Scientist: The target is the DUF4440 domain-containing protein from Pseudomonas cremoricolorata.

Target sequence: MDTDIKRQLLNLERELLQPQTRRDPRKLDQLLADTFIEFTASGSTCNKPQAINALHSETPNERILENFHLQVLTPDVAVATYRCVQRDEHGAMVTSLRSSVWRLGVVGWQMVFHQGTRVDR

Starting minibinder: MSESSDEEELRELEIQIRNNEQRLELLRRAERRLEAGGAADGDRAQLENVRFAIRLVRAIMRFIRRQRRELRARIAAQ

Computed backbone of the complex, before any changes:
């Protein structure tokens, strides 16, 4: 049972890293809860409309998900952590540590919280 | 090589814990400010958002600390 949830949420996290999903407001609307909150790297918060708008404007980039871990807190709430590797605009490798909270509703799993922390080398 | 990878993962978990402790402290300060004098200026939605974020950061912290304990045990068993 938890293995099925882990597979599902791993696939959803990978989908959210895809450039075509990140530029598609309809897919983001399906995957992000209306109560979505994100902590940016600068320490501020973003809500769902702000996050969708920011993703629409970003430069497409390949992101690699590593070290995925999942904890099911209740049958409909789970916490995920993973390592994200990407290149910045100068071609340098950037690693960030990500945490998400997912909640299962009537239409499926939606992300209610996300945060990232850049890792110094 | 694999020892270096476990040590790097442990360091990354400790970075996440420190950052989340700092985030939690900032959120608790915001909560206290909104409770003490901000009722008329903000609205209930802002206080509820801060309280929601506190609960979520606490859940993440609990999970990350468990991962750190498990990794430390794995390293010690080597």
């Amino acid at each position: 049972m938890d293995t099925d949830i882990k597979r599902q949420l791993l696939n959803l996290e990978r989908e959210l890293l895809q450039p075509q999903t990140r530029r598609d407001p309809r897919k983001l609307d399906q995957l992000l809860a209306d109560t979505f909150i994100e902590f940016t790297a600068s320490g501020s918060t973003c809500n769902k409309p702000q996050a969708i708008n920011a993703l629409h404007s970003e430069t497409p980039n390949e992101r690699i998900l590593e070290n995925f871990h999942l904890q099911v807190l209740t049958p409909d709430v789970a916490v995920a952590t993973y390592r994200c590797v990407q290149r910045d605009e100068h071609g340098a490798m950037v690693t960030s540590l990500r945490s998400s909270v997912w909640r299962l509703g009537v239409v499926g799993w939606q992300m209610v919280f996300h945060q990232g922390t850049r890792v110094d080398r | 090589m694999s020892e270096s990878s476990d040590e790097e993962e442990l360091r990354e978990l400790e970075i996440q814990i420190r950052n989340n402790e700092q985030r939690l402290e900032l959120l608790r300060r915001a909560e206290r400010r909104l409770e003490a004098g901000g009722a008329a200026d903000g609205d209930r939605a802002q206080l509820e958002n801060v309280r929601f974020a506190i609960r979520l950061v606490r859940a993440i912290m609990r999970f990350i600390r468990r991962q750190r304990r498990e990794l430390r045990a794995r390293i010690a068993a080597q």

Colleague: All the structures and binding outcomes we discuss are computed predictions, not measurements.

Scientist: What does Q16M, in the binder's first helix, do?

Colleague: Predicted affinity rises, so it is kept. Like the glutamine before it, Met16 rests against target Leu97, and a nonpolar side chain probably suits that leucine better. Binder Ile15 also reaches Leu97 and binder Glu9 gains a hydrogen bond to target His69, while binder Glu8 loses its salt bridge with target Arg83.

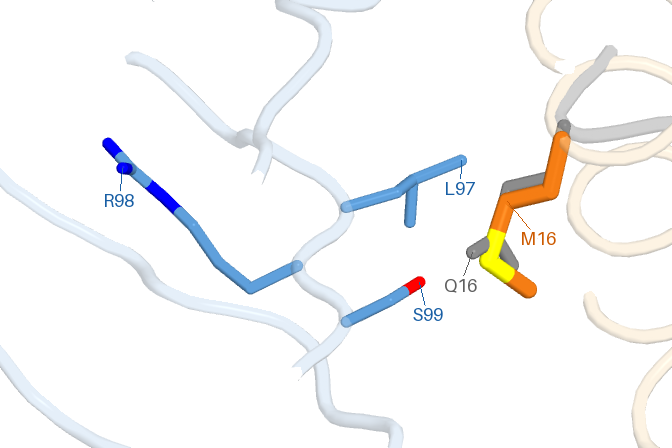
Q16M beside target Leu97, Arg98 and Ser99, with the old side chain gray, the new one orange and target residues blue. The close-ups each come from a single predicted structure, whose polar contacts are dashed; the description keeps to bonds found in a majority of the models.

Scientist: And adding E8K/E9N/I60N?

Colleague: That gives a much poorer predicted binder, with no reliable placement on the target. Ile60, in the binder's second helix, had covered target Val79, Ser99, Val101 and Phe113. A polar asparagine plausibly suits that mostly greasy patch badly, but the first helix also loses two acids, so the blame can't be assigned.

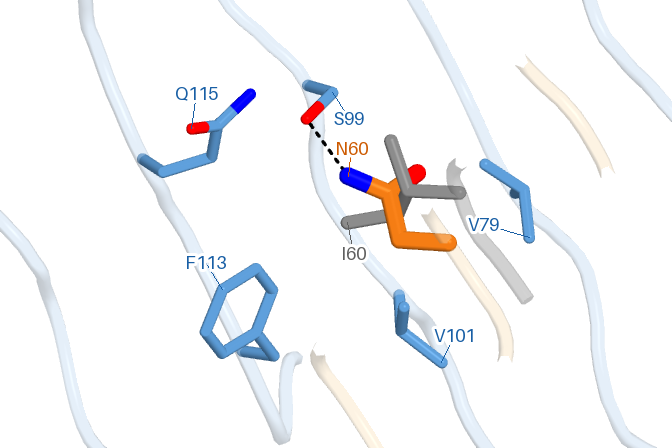
I60N with target Val79, Ser99, Val101 and Phe113.

Scientist: How does F63L fare on the second helix?

Colleague: It is predicted to bind more weakly than the best design so far. The binder's Phe63 ring spans target His69, Leu70, Gln71, Val79 and Thr81, whereas leucine reaches only Gln71 and Val79. Being hydrophobic seems insufficient here without the breadth to lie across the target's strands.

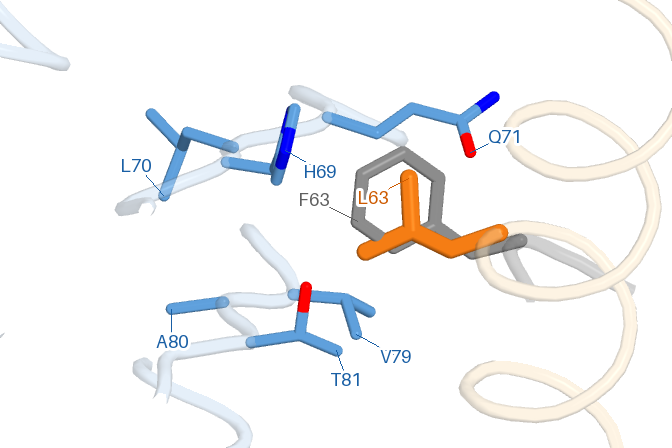
F63L with target His69, Leu70, Gln71, Val79 and Thr81.

Scientist: What about V57H, on the same helix?

Colleague: The modelled interface deteriorates, so valine stays. Histidine still touches target Phe113, but its more polar ring may be a poorer partner. Elsewhere, binder Gln67 loses its hold on target His69 and Thr81, although binder Glu8 and Phe52 pick up target Arg83 and Arg103, respectively.

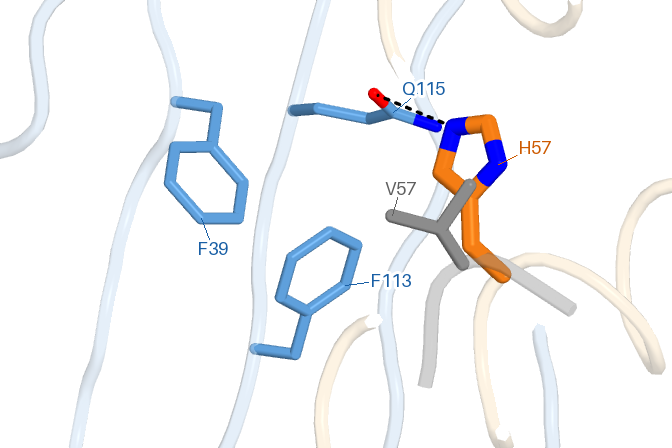
V57H near target Phe39, Phe113 and Gln115.

Scientist: What happens with R23H/I64L/Q67L, spread over both helices?

Colleague: Predicted affinity falls. Binder Arg23 had hydrogen-bonded to target Gln115 and the backbone of Thr40 and Gly116; the shorter histidine keeps only the packing against target Phe39 and Gln115. Binder Leu67 cannot make glutamine's hydrogen bond to target Thr81, and position 64 stays marginal. The lost polar contacts are a likely cause, though no mutation is isolated.

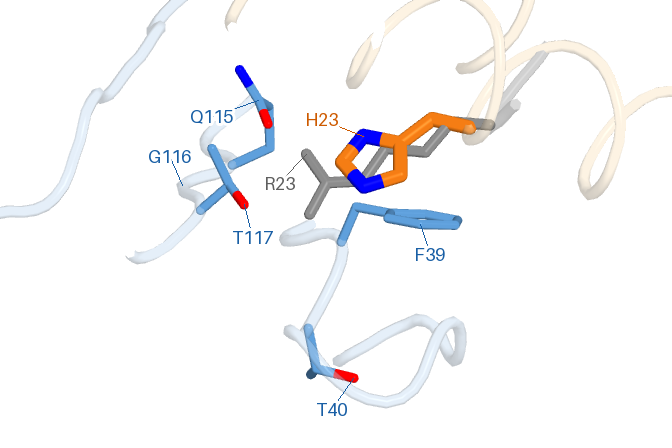
R23H with target Phe39, Thr40, Gln115 and Gly116.

Scientist: And Q67R, in the second helix?

Colleague: This is a better predicted binder, and Q67R joins Q16M in the best design so far. Arginine preserves the packing on target His69 and the hydrogen bond to Thr81, and adds a hydrogen bond to His69. Its length and multiple donors probably help it bridge the two. Binder Val57 also gains contact with target Phe39.

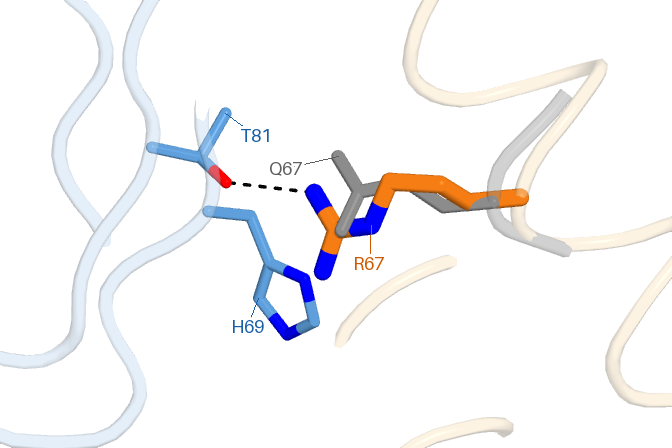
Q67R beside target His69 and Thr81.

Scientist: Building on that, what does M16Y/I60N/F63N give?

Colleague: A large drop in predicted affinity. Binder Tyr16 and Asn60 hydrogen-bond to target Ser99, and binder Asn63 to target Gln71, but the broad packing of the binder's Ile60 and Phe63 disappears. Polar groups must shed water to bind, so the new bonds probably repay little of that loss. The tyrosine's own effect can't be separated.

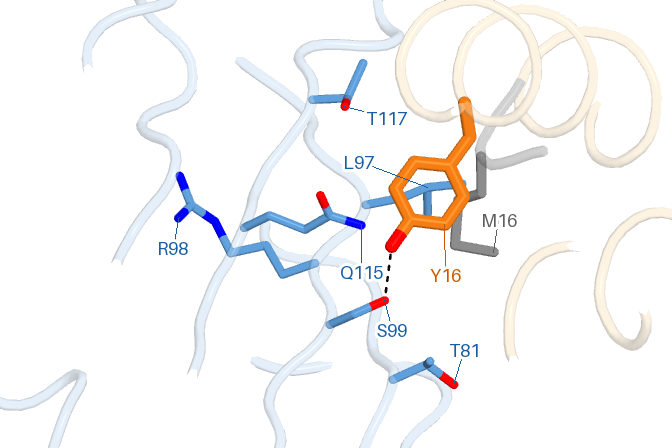
M16Y among target Thr81, Leu97, Ser99 and Thr117.

Scientist: What does F63L do now that the binder carries Arg67?

Colleague: It is predicted to bind far more weakly. Leucine again holds target Gln71 and Val79 but gives up His69, Leu70 and Thr81, and binder Val57 leaves target Phe39. Losing as a single mutation in two backgrounds is good evidence that the phenyl ring matters.

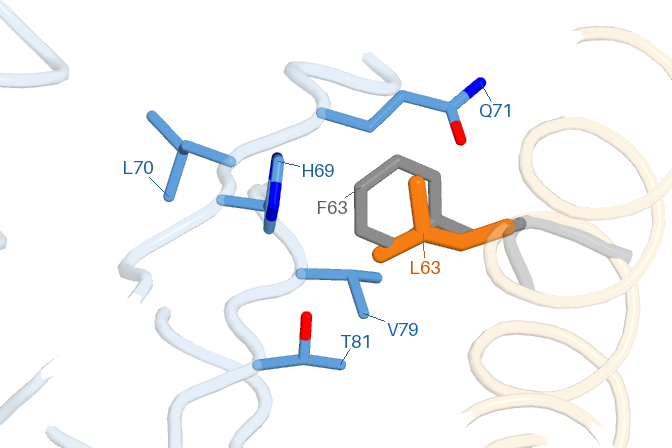
F63L against target His69, Leu70, Gln71, Val79 and Thr81.

Scientist: How about I60Y/F63Y?

Colleague: The modelled interface deteriorates sharply, and no trustworthy bound arrangement emerges to show new contacts. Tyrosine might be too bulky at binder position 60, or either hydroxyl might be costly to bury. Ile60 and Phe63 remain.

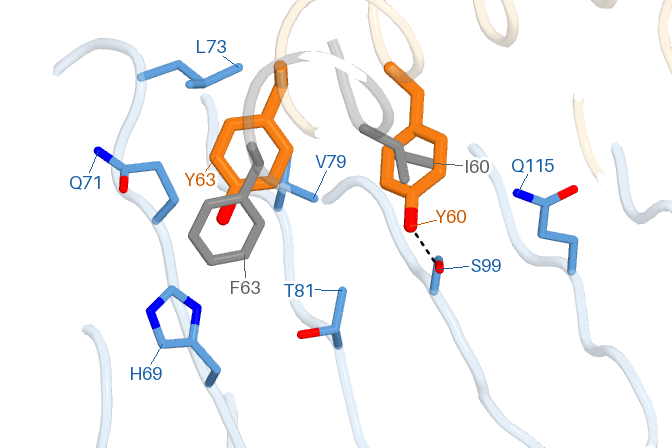
I60Y/F63Y with target His69, Gln71, Val79, Thr81 and Ser99.

Scientist: What comes of R66K, further along the second helix?

Colleague: Predicted affinity is essentially unchanged, and the mutation is not kept. Binder Arg66 only grazes target Gln71, and lysine finds no lasting partner, which suggests that this position contributes little.

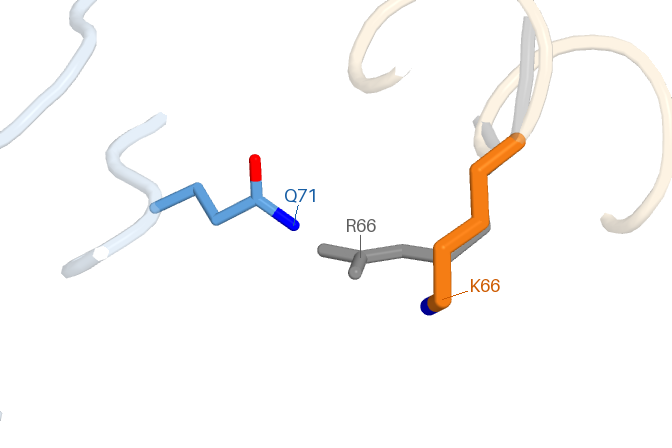
R66K near target Gln71.

Scientist: And E12D, in the first helix?

Colleague: It is predicted to bind about as tightly, so glutamate stays. Both acids form a salt bridge with target Arg83 and lean on Leu97, so the shorter side chain apparently reaches well enough.

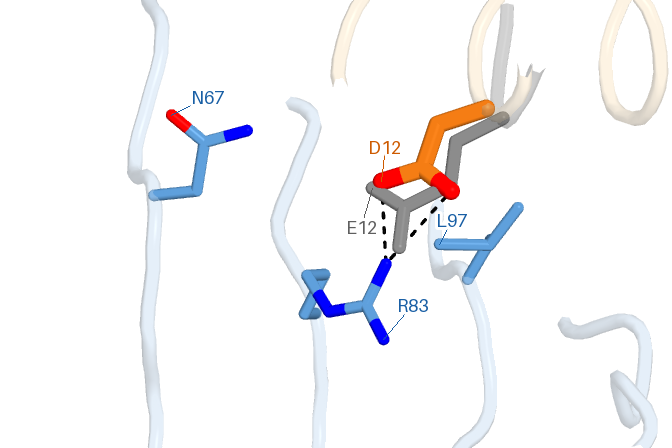
E12D with target Asn67, Arg83 and Leu97.

Scientist: Where does a round with I60E/R66Y lead?

Colleague: To a far poorer predicted binder. Binder Glu60 hydrogen-bonds to target Ser99 and Gln115 but lacks isoleucine's contacts with Val101 and Phe113. Binder Tyr66 makes no stable contact. Placing a charge on the hydrophobic patch is the likelier cause, although the two mutations come together.

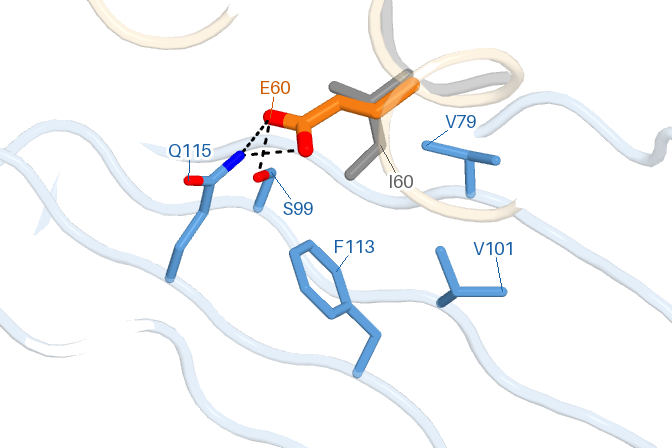
I60E among target Val79, Ser99, Val101, Phe113 and Gln115.

Scientist: What about I15S/M16V/N49V?

Colleague: Predicted affinity falls steeply. Binder Ser15 loses isoleucine's contacts with target Leu97 and Val119, while binder Val16 keeps Leu97 and trades target Thr81 for Thr117. On the second helix, Val49 gains target Ile37, but Arg67 loses its bond to target Thr81. Thinner nonpolar cover around Leu97 may explain part of the combined loss.

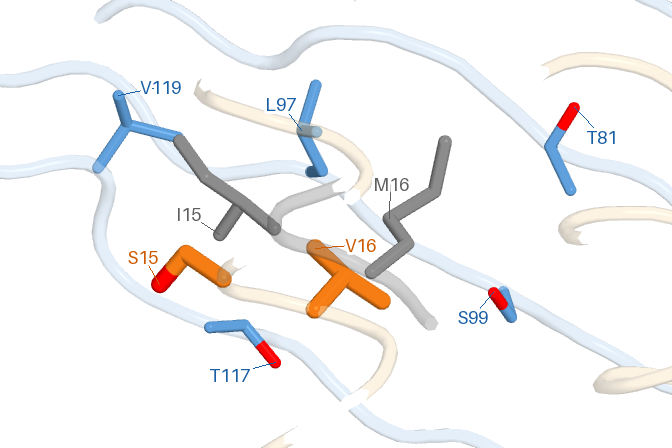
I15S/M16V with target Thr81, Leu97, Thr117 and Val119.

Scientist: And E9D/A53L, one on each helix?

Colleague: The modelled interface improves, and both are carried forward. At binder position 9, a hydrogen bond to target His69 gives way to one with Asn67 and a salt bridge with Arg83. Binder Leu53 reaches target Ile37 and Phe113, where alanine had no steady partner, although binder Val57 loses target Phe39 and Phe113. The charge pairing, the new nonpolar packing or both could be responsible.

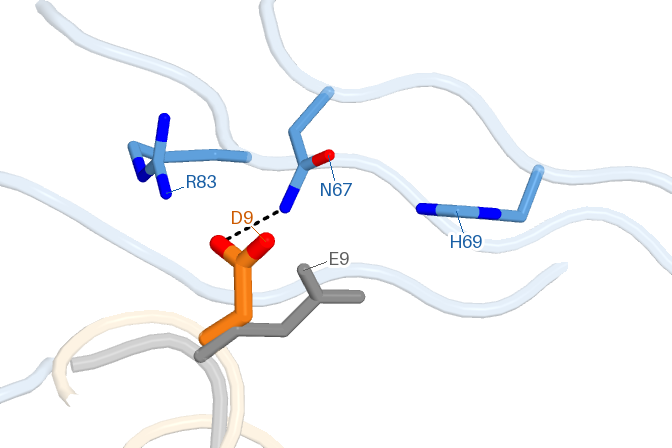
E9D near target Asn67, His69 and Arg83.

Scientist: What does M1K do, in the loop that starts the binder?

Colleague: Predicted binding holds about level, so methionine is retained. It has no settled contact, and lysine merely brushes target Asn67, probably too lightly to matter.

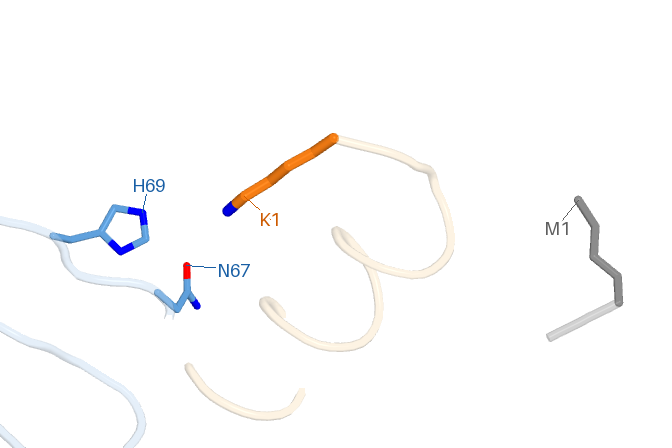
M1K near target Asn67 and His69, with the old binder superimposed on the new pose.

Scientist: How does I15T/A59G/I64V compare with the best design so far?

Colleague: It is a much poorer predicted binder. Binder Thr15 keeps target Leu97 but loses Val119. On the second helix, Gly59 gives up alanine's faint contacts with target Gln71, Leu73 and Val79, and Val64 stays peripheral. These small changes hardly explain so large a drop; glycine may also destabilize the helix.

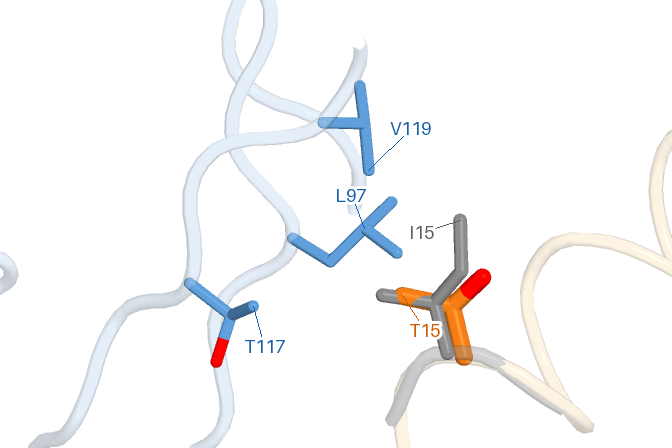
I15T beside target Leu97, Thr117 and Val119.

Scientist: What is the result of E8R/N49Q/R66V?

Colleague: The design is predicted to bind more tightly, and all three are kept. Binder Arg8 lies against target Arg83, which glutamate only skimmed, bringing like charges close. Binder Gln49 just reaches target Ile37, and binder Val66 has no steady partner. Arginines can stack, but these contacts don't really explain the gain or single out a mutation.

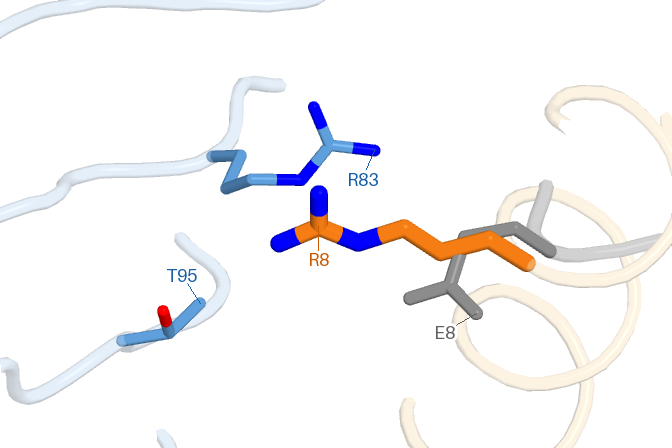
E8R with target Arg83 and Thr95.

Scientist: And D6L/E12D, both in the first helix?

Colleague: Predicted affinity scarcely moves, so neither is adopted. Binder position 6 makes no lasting contact with either side chain. Binder Asp12 maintains the contacts with target Arg83 and Leu97, while binder Asp9 loses its salt bridge to that arginine, so one acidic partner may be enough.

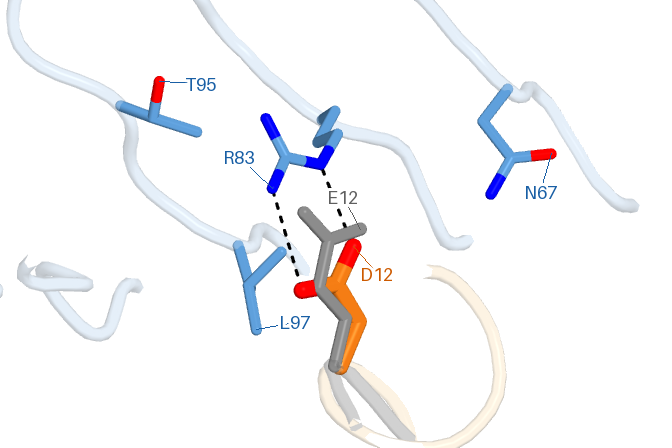
E12D among target Asn67, Arg83, Thr95 and Leu97.

Scientist: Which design is best overall?

Colleague: The one carrying E8R/E9D/Q16M/N49Q/A53L/R66V/Q67R. It is a far better predicted binder than the start, with a confidently modelled interface.

Its sequence: MSESSDERDLRELEIMIRNNEQRLELLRRAERRLEAGGAADGDRAQLEQVRFLIRLVRAIMRFIRVRRRELRARIAAQ

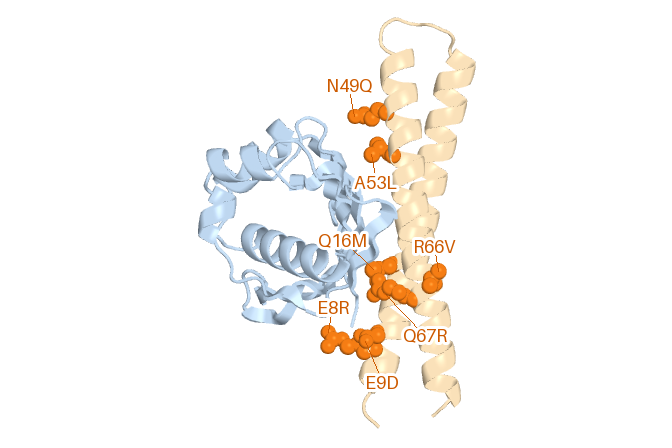
The whole final complex, with the target pale blue, the binder pale orange and side chains that differ from the start as orange spheres.

Scientist: So what does this target want from a binder?

Colleague: The predictions favor broad nonpolar cover of its strands. On the binder's second helix, that means Phe63 across target His69, Leu70, Gln71, Val79 and Thr81, with aliphatic Ile60, Leu56 and Leu53 around target Phe113. On the first helix, Ile15 and Met16 cover target Leu97, and binder Leu27 meets target Phe39.

Around that core, they favor polar side chains that reach specific partners: binder Arg23 for target Gln115 and the nearby backbone, binder Arg67 for target His69 and Thr81, and either acid at binder position 12 for target Arg83, with binder Asp9 alongside. Only Met16 and Arg67 show their benefit as single mutations, while binder positions 1, 6 and 66 appear tolerant.

The predictions disfavor leucine at binder position 63 and histidine at 57. Combined mutations also argue, less directly, against polar or bulky replacements for Ile60, smaller polar residues at 15, histidine at 23 and glycine at 59. Above all, they favor keeping the central hydrophobic packing over trading it for hydrogen bonds.